Student: The target is a nucleotidyltransferase domain-containing protein from Gammaproteobacteria, possibly just one domain of it: MIEQDFIRCKRQLLKLAEADPQINALWLYGSHAKGLAHEYSDLDLAVQFTRHETDVFTRRMRPEMLLIDWQQSLQLGDGQLSVIDLMQAPILLGIEVIQANTLWYCRERGLMMQGVGKIMSRYEIDYLQQEKITAAEGYGR

The starting binder is this nanobody: DVQLVESGGGLVQPGGSLRLSCAASESLETIKSLAWYRQGPGEQRELVAVISYSGYTNYADSVKGRFTISRDNAKNMVYLLMSNLRPEDTAVYYCNRLYEEPWGQGTQVTVSS

In silico complex, binder last:
Amino acid sequence: MIEQDFIRCKRQLLKLAEADPQINALWLYGSHAKGLAHEYSDLDLAVQFTRHETDVFTRRMRPEMLLIDWQQSLQLGDGQLSVIDLMQAPILLGIEVIQANTLWYCRERGLMMQGVGKIMSRYEIDYLQQEKITAAEGYGR
Amino acid sequence: DVQLVESGGGLVQPGGSLRLSCAASESLETIKSLAWYRQGPGEQRELVAVISYSGYTNYADSVKGRFTISRDNAKNMVYLLMSNLRPEDTAVYYCNRLYEEPWGQGTQVTVSS
Repeated sequence: MIEQDFIRCKRQLLKLAEADPQINALWLYGSHAKGLAHEYSDLDLAVQFTRHETDVFTRRMRPEMLLIDWQQSLQLGDGQLSVIDLMQAPILLGIEVIQANTLWYCRERGLMMQGVGKIMSRYEIDYLQQEKITAAEGYGR
Repeated sequence: DVQLVESGGGLVQPGGSLRLSCAASESLETIKSLAWYRQGPGEQRELVAVISYSGYTNYADSVKGRFTISRDNAKNMVYLLMSNLRPEDTAVYYCNRLYEEPWGQGTQVTVSS
């Protein structure tokens, strides 16, 4: 999206996130966060919800309904916006969000840090420890 | 501060129909997406249907083709039309925002011969 639309969308999203008590934190990631965006780049957002939800259908629908409502509020078409639940994302995608280091909104910092910490710990266990084991096996001749 | 009040429950025979109503204390434009949940005896509360402000809908697999969620934004009302009801649809039904507390009192639906 062009710079003028991006600035408008960011301003509106900060207001929308602040007004929605279910949203604890909002990140930008992807090409816009990396400074690699062009006019056809979509806006990639990750959300941490305030509450864990045990119902699987609710967990699936939360980011989808937020995407639909935000597309309407921002006057964006299909494929111009992406919204993921950070706590439900695949580990590598969650790490991409964290590494982009572009937090737009945070309600309660303690809860945000706990979520980030969980993702980093899973990444360390599932990928970094496995990388060390694989390297040691290849190296230990 | 939004209040959501459920009504329209009752006793119905299998194969019957009911329409549940959800009255909101504030404009549905402010509330955005709304949902119907249900909780059967000894069960966890489960999401049944969602509706966005724009009218996009989605349903749990167990009720697809039998239930229809709708909204009347001018009246601040959301509805759940339940058709071809089965005994397993027996539950307390709740209207709420997709991921919020607190829950209202709900409305009891009992499907029994």

Where do they meet?

Tutor: Mostly on a helical surface of the target, where F57, M61, M65 and I68 form a hydrophobic patch. The binder covers it with framework residues L47 and A60, S33 in CDR1, V50, Y56 and N58 in CDR2, and L98 in CDR3. Binder S33 also hydrogen-bonds to target D69, binder Y37 does so to target T58, and binder E101 forms a salt bridge with target R51.

Numbering runs sequentially along each chain and follows no antibody scheme. Every structure here, and every gain, loss or lack of change, is a computed estimate rather than a measurement.

Student: Let's call the best design at each step the parent. What does Y56->K in CDR2 do?

Tutor: It ranks far lower than the parent. Binder Y56 lies against target M65 and I68, whereas the mutant cannot be placed reliably on the target. A flexible, charged lysine is probably a poor substitute for a broad ring on those nonpolar side chains.

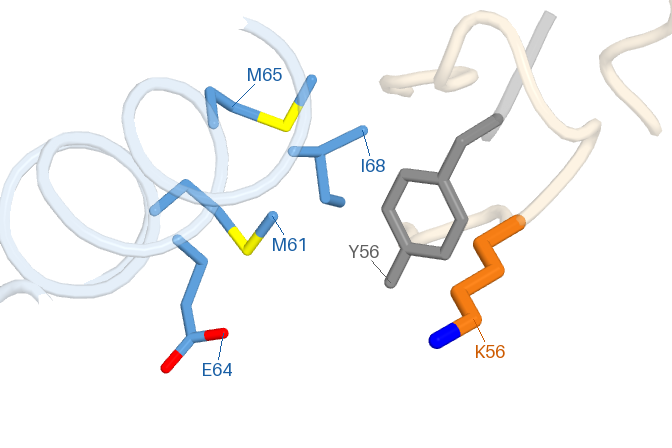
Y56->K beside target M61, E64, M65 and I68, with the old side chain gray, the new one orange and target residues blue. The close-ups each come from a single predicted structure, whose polar contacts are dashed; the text counts only contacts that most of the models share.

Student: How about S33->T/V50->Y, across CDR1 and CDR2?

Tutor: That pair underperforms badly in silico. Both original residues touch target M65, and S33 also bonds to target D69. No dependable binding geometry emerges for the mutant. An extra methyl and a large ring may crowd the methionine, but I can't separate their effects.

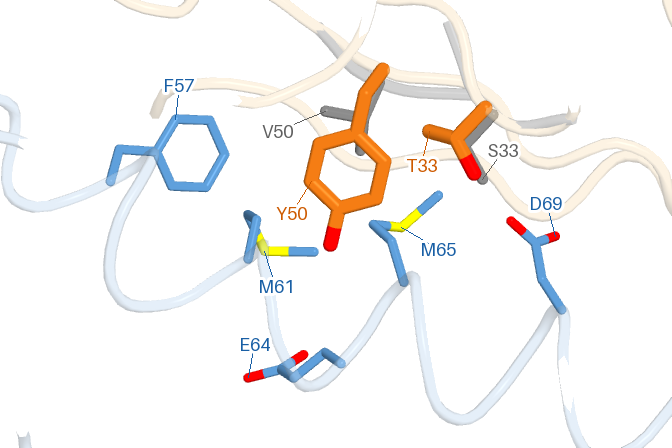
S33->T/V50->Y overlaid on the parent's pose, near target M61, M65 and D69.

Student: And S33->Y/N58->W, in the same two loops?

Tutor: It is predicted to diminish binding sharply. In the parent, N58 rests on target F57 and M61, while S33 sits against target M65 and D69. The mutant's placement is uncertain. Aromatic rings often suit hydrophobic surfaces, but they need room, which one or both of these positions may lack.

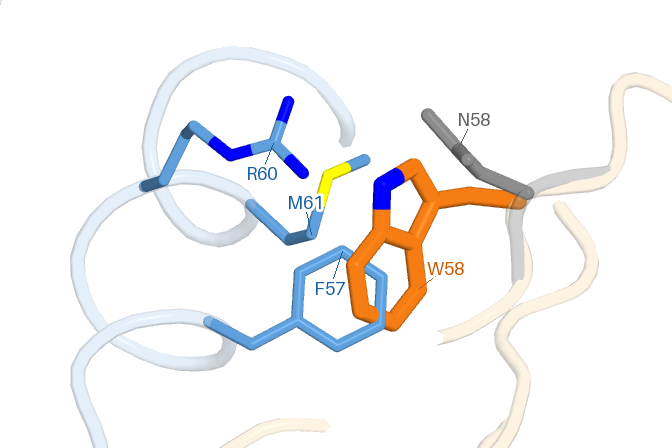
N58->W from the double mutant, laid onto the parent's pose by target F57, R60 and M61.

Student: What happens with S33->P/Y99->W, which involves CDR3?

Tutor: The mutant ranks much lower, with no trustworthy complex to inspect. The parent's Y99 contacts target Q22, and its S33 bonds to target D69 through both backbone and side chain. Proline has neither a backbone NH nor a hydroxyl, so it could forfeit those bonds, though the bulkier tryptophan may also contribute.

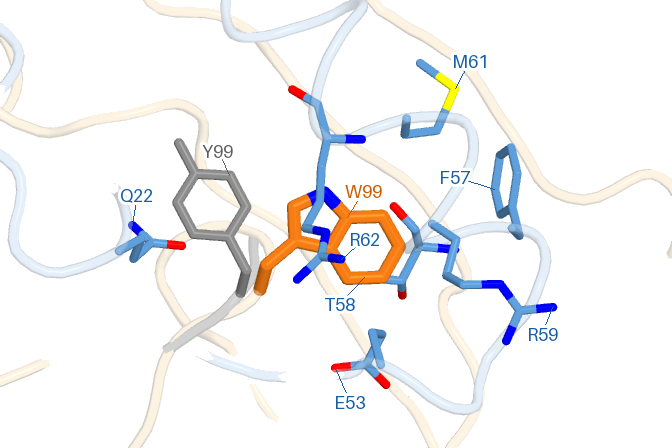
Y99->W superimposed on the parent's pose, with target Q22, E53, T58 and R62.

Student: Within CDR2, how does S52->T/Y56->R fare?

Tutor: It underperforms the parent by a wide margin in silico. Binder S52 only grazes target M65, I68 and D69, while Y56 covers the first two. The new contacts can't be assigned. Arginine, like lysine, puts a positive charge where the ring was, which may be the shared problem, but the threonine could matter too.

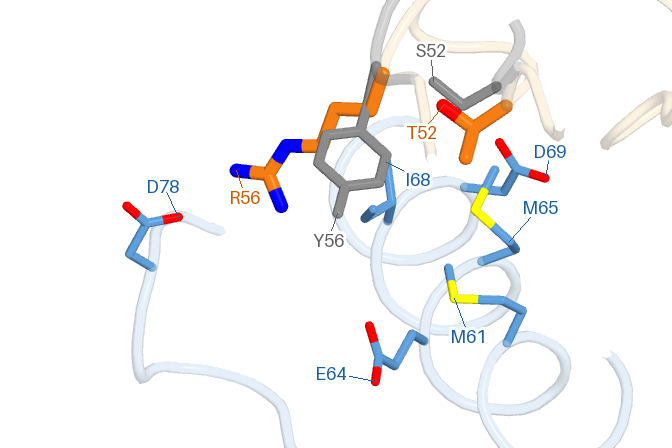
S52->T/Y56->R in the parent's pose, alongside target E64, M65, I68 and D69.

Student: What about S52->Y/S54->Q, also in CDR2?

Tutor: Predicted binding falls steeply. Both serines make only light contact, S54 with target I68 and Q72, and the mutant has no well-defined position on the target. Light contact need not mean spare space: either larger side chain might run into the helix.

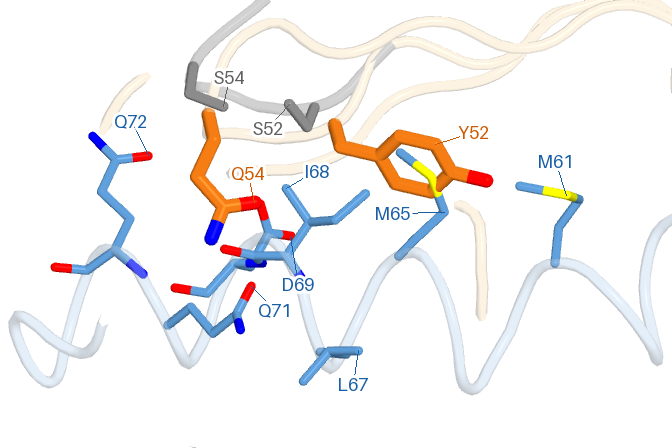
S52->Y/S54->Q mapped onto the parent's pose, near target M65, I68, D69 and Q72.

Student: Suppose the mutations are S33->Y/S54->R?

Tutor: That ranks far below the parent too, and its binding mode is unresolved. Tyrosine keeps a hydroxyl but carries it much farther out than serine, so it probably cannot reproduce the bond to target D69. Arginine adds length and charge where S54 skims target I68 and Q72. Either could be responsible.

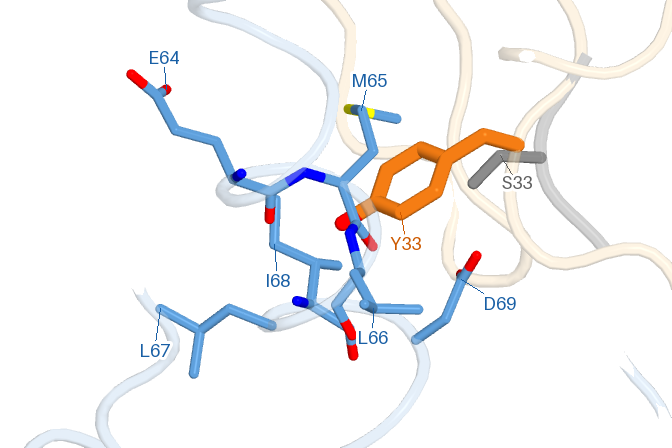
S33->Y set into the parent's pose, facing target M65, I68 and D69.

Student: What does Y59->I, at the end of CDR2, do alone?

Tutor: It is predicted to diminish binding greatly. Binder Y59 hardly touches target F57, yet the mutant can't be positioned with confidence. The contacts don't explain this. Perhaps the tyrosine supports the nanobody's own structure.

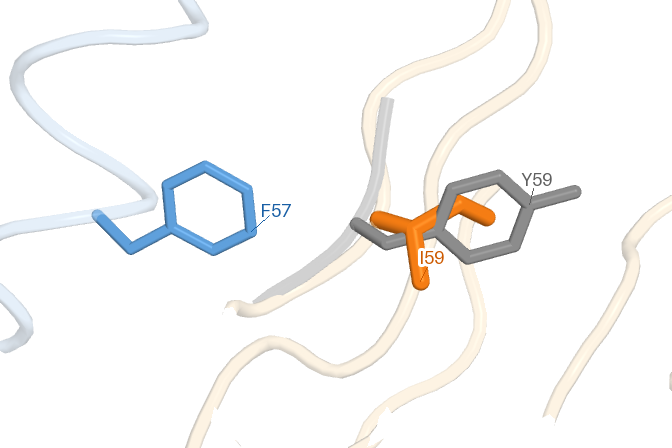
Y59->I overlaid on the parent's pose next to target F57.

Student: And S33->Y/R97->E, pairing CDR1 with CDR3?

Tutor: It strongly underperforms in silico and gives no reliable complex. Binder R97 has no lasting target contact, so reversing its charge might act indirectly. The mutant also loses the serine at target M65 and D69. Every mutant that replaces S33 does poorly, which is suggestive, although each carries another mutation.

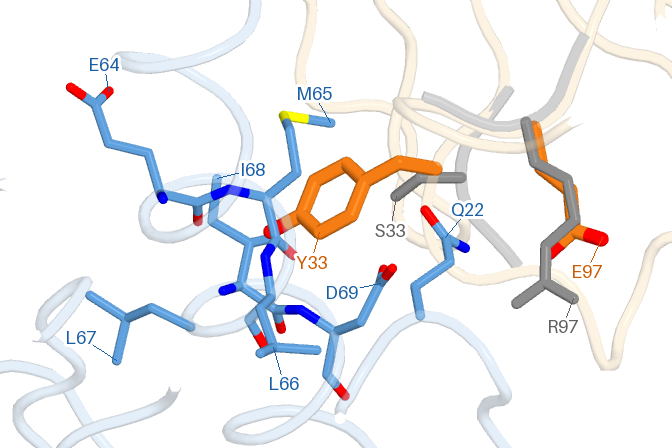
S33->Y/R97->E placed on the parent's pose, with target Q22, M65, I68 and D69.

Student: How does E29->P/Y56->K compare?

Tutor: It ranks far lower, again without a settled pose. E29, in the binder's CDR1, makes no consistent contact with the target. Y56->K already does badly alone, so removing the ring from target M65 and I68 could be explanation enough, and the proline brings no evident rescue.

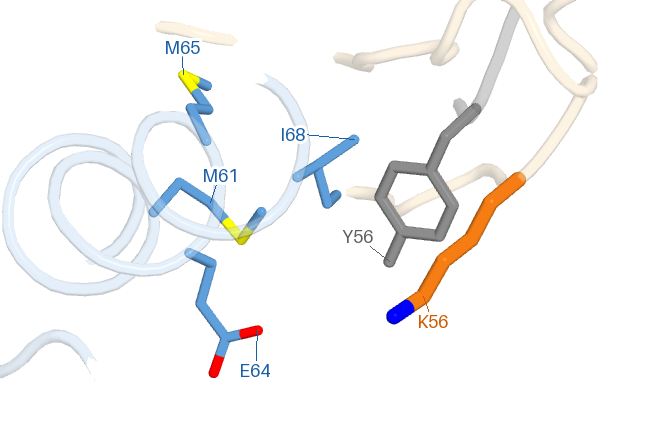
Y56->K from the double mutant, with target M61, E64, M65 and I68.

Student: What about L98->D/Y99->K in CDR3?

Tutor: A large loss of binding is predicted, so the starting design remains the parent. Its L98 nestles against target M61, R62 and M65, and Y99 meets target Q22. The mutant's contacts are uncertain. Burying aspartate beside methionines would be costly because it must shed water, though the lysine's share is unknown.

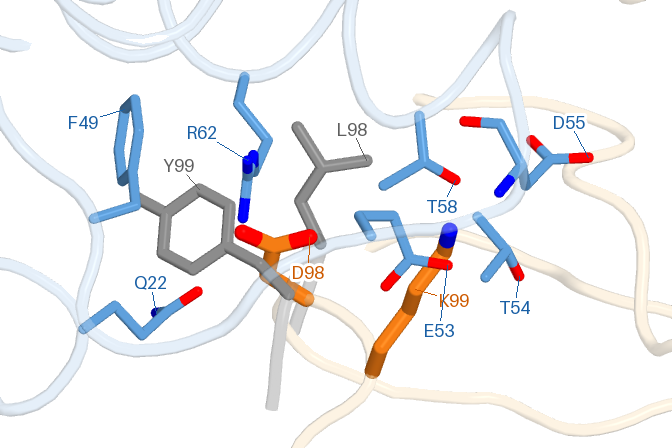
L98->D/Y99->K superimposed on the parent's pose, near target Q22, E53, T58 and R62.

Student: How does S52->A/E100->N, in CDR2 and CDR3, turn out?

Tutor: It far outperforms the parent in silico, and both mutations carry forward. Binder A52 brushes target M65, I68 and D69 just as serine does, and position 100 has no stable contact before or after. Elsewhere, binder L47 gains contact with target T58.

Those small shifts don't account for so large an effect. Alanine may suit the nonpolar surroundings while staying smaller than threonine or tyrosine, and asparagine removes a negative charge, but this pair can't tell us how the credit divides.

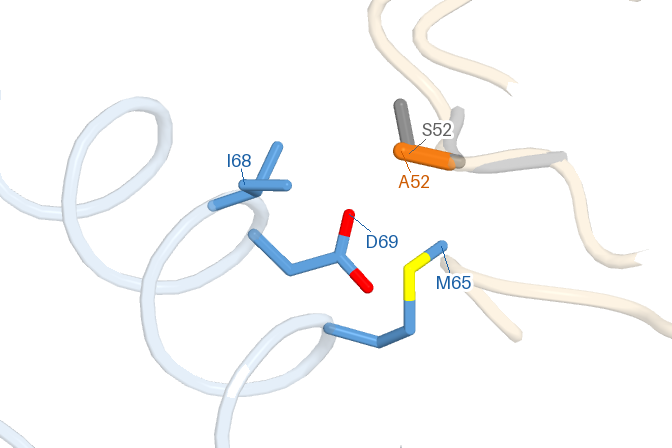
S52->A beside target M65, I68 and D69.

Student: On that parent, what does K32->H in CDR1 do?

Tutor: It ranks lower, so lysine stays. In this parent, K32 lies along target D69 and hydrogen-bonds to target S73. Histidine loses that bond and scarcely reaches the aspartate. Being shorter and mostly uncharged, it probably fits this acidic, polar spot less well.

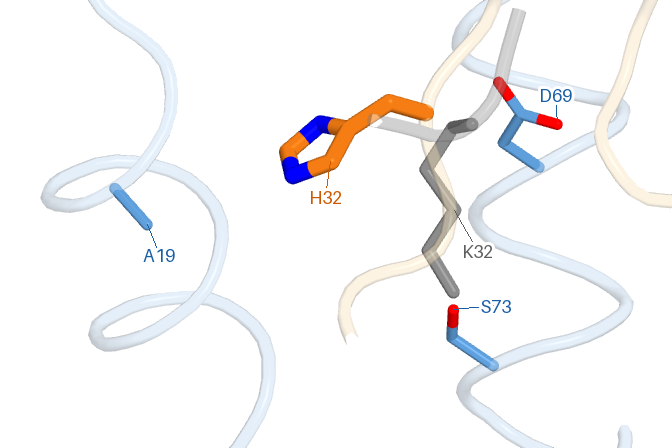
K32->H with target A19, D69 and S73.

Student: And L98->I in CDR3?

Tutor: It is predicted to diminish binding and isn't kept. Isoleucine retains target R62 and M65 but loses leucine's packing against target M61. A backbone hydrogen bond appears between binder S54 and target Q72, apparently without compensating. The two side chains are isomers, so shape seems to matter here as well as hydrophobicity.

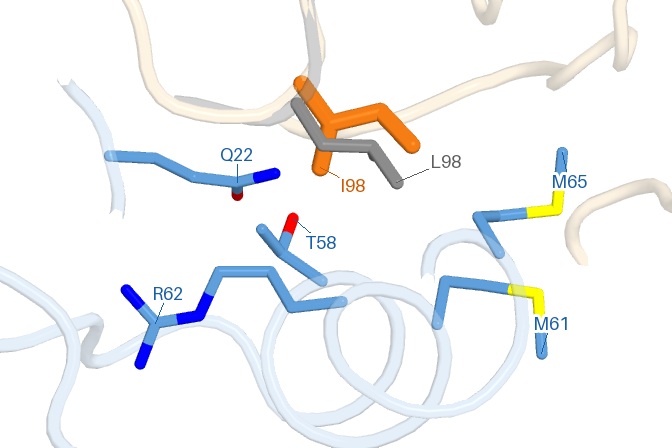
L98->I among target M61, R62 and M65.

Student: What happens with Y99->G, next door?

Tutor: It is predicted to boost binding greatly, and the mutant becomes the parent. Before this mutation, Y99 only skims target Q22, R51, E53, T58 and R62. Glycine keeps faint contact with target R51 and E53. Binder Y37 regains the hydrogen bond to target T58 seen in the starting design, binder S54 gains a backbone bond with target Q72, and binder L47 leaves target T58.

My inference is that removing a loosely engaged ring, or making the loop more flexible, lets the rest of the interface settle. That fits the poor results with tryptophan and lysine here, though both come with other mutations.

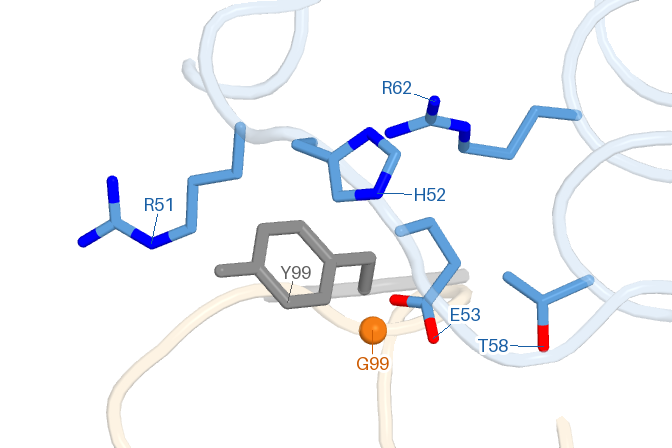
Y99->G near target R51, E53, T58 and R62.

Student: What about N100->E, which restores the starting residue?

Tutor: It underperforms in silico, so asparagine stays. With glycine beside it, binder N100 rests against target Q22, whereas glutamate only brushes target P21, Q22 and R51. The shorter, neutral amide seems to fit this loop region better. That supports N100 in this parent, without telling us what A52 contributes alone.

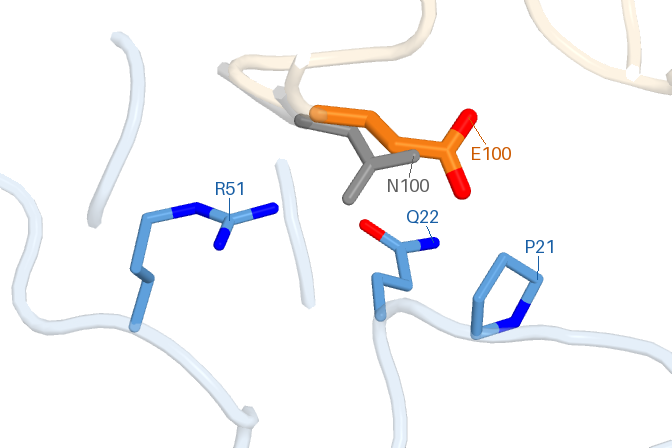
N100->E beside target P21, Q22 and R51.

Student: Which design is best overall?

Tutor: The one carrying S52->A/Y99->G/E100->N, which ranks far higher than the start and has a confidently predicted interface: DVQLVESGGGLVQPGGSLRLSCAASESLETIKSLAWYRQGPGEQRELVAVIAYSGYTNYADSVKGRFTISRDNAKNMVYLLMSNLRPEDTAVYYCNRLGNEPWGQGTQVTVSS

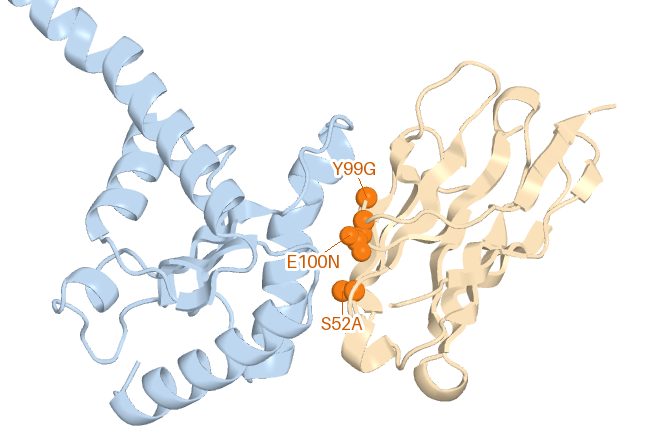
The whole final complex, with the target pale blue, the binder pale orange and S52->A/Y99->G/E100->N marked by orange spheres.

Student: So what does this target want from a binder?

Tutor: The predictions favor a close-fitting, largely nonpolar cover for its hydrophobic patch. In the final design, binder L47, N58 and A60 meet target F57, and binder L47, V50 and N58 meet target M61. Binder Y56 lays its ring over target M65 and I68 while hydrogen-bonding to target E64. Binder L98 sits against target R62 and M65, and leucine is preferred there even to isoleucine.

Polar contacts surround that core. Binder S33 and Y53 hydrogen-bond to target D69, and the long, positive binder K32 reaches target S73. Binder S54 bonds to target Q72, binder Y37 to target T58, and the acidic binder E101 pairs with target R51.

At the binder's lightly touching positions, the favored design is compact, with alanine at 52 and glycine at 99, followed by a neutral amide at 100. The predictions argue against lysine at 56, histidine at 32, isoleucine at 59 and glutamate at 100. More tentatively, since the evidence comes from paired mutations, they also disfavor replacing S33, putting a charge at 98, or adding bulk at 50, 52, 54 and 58.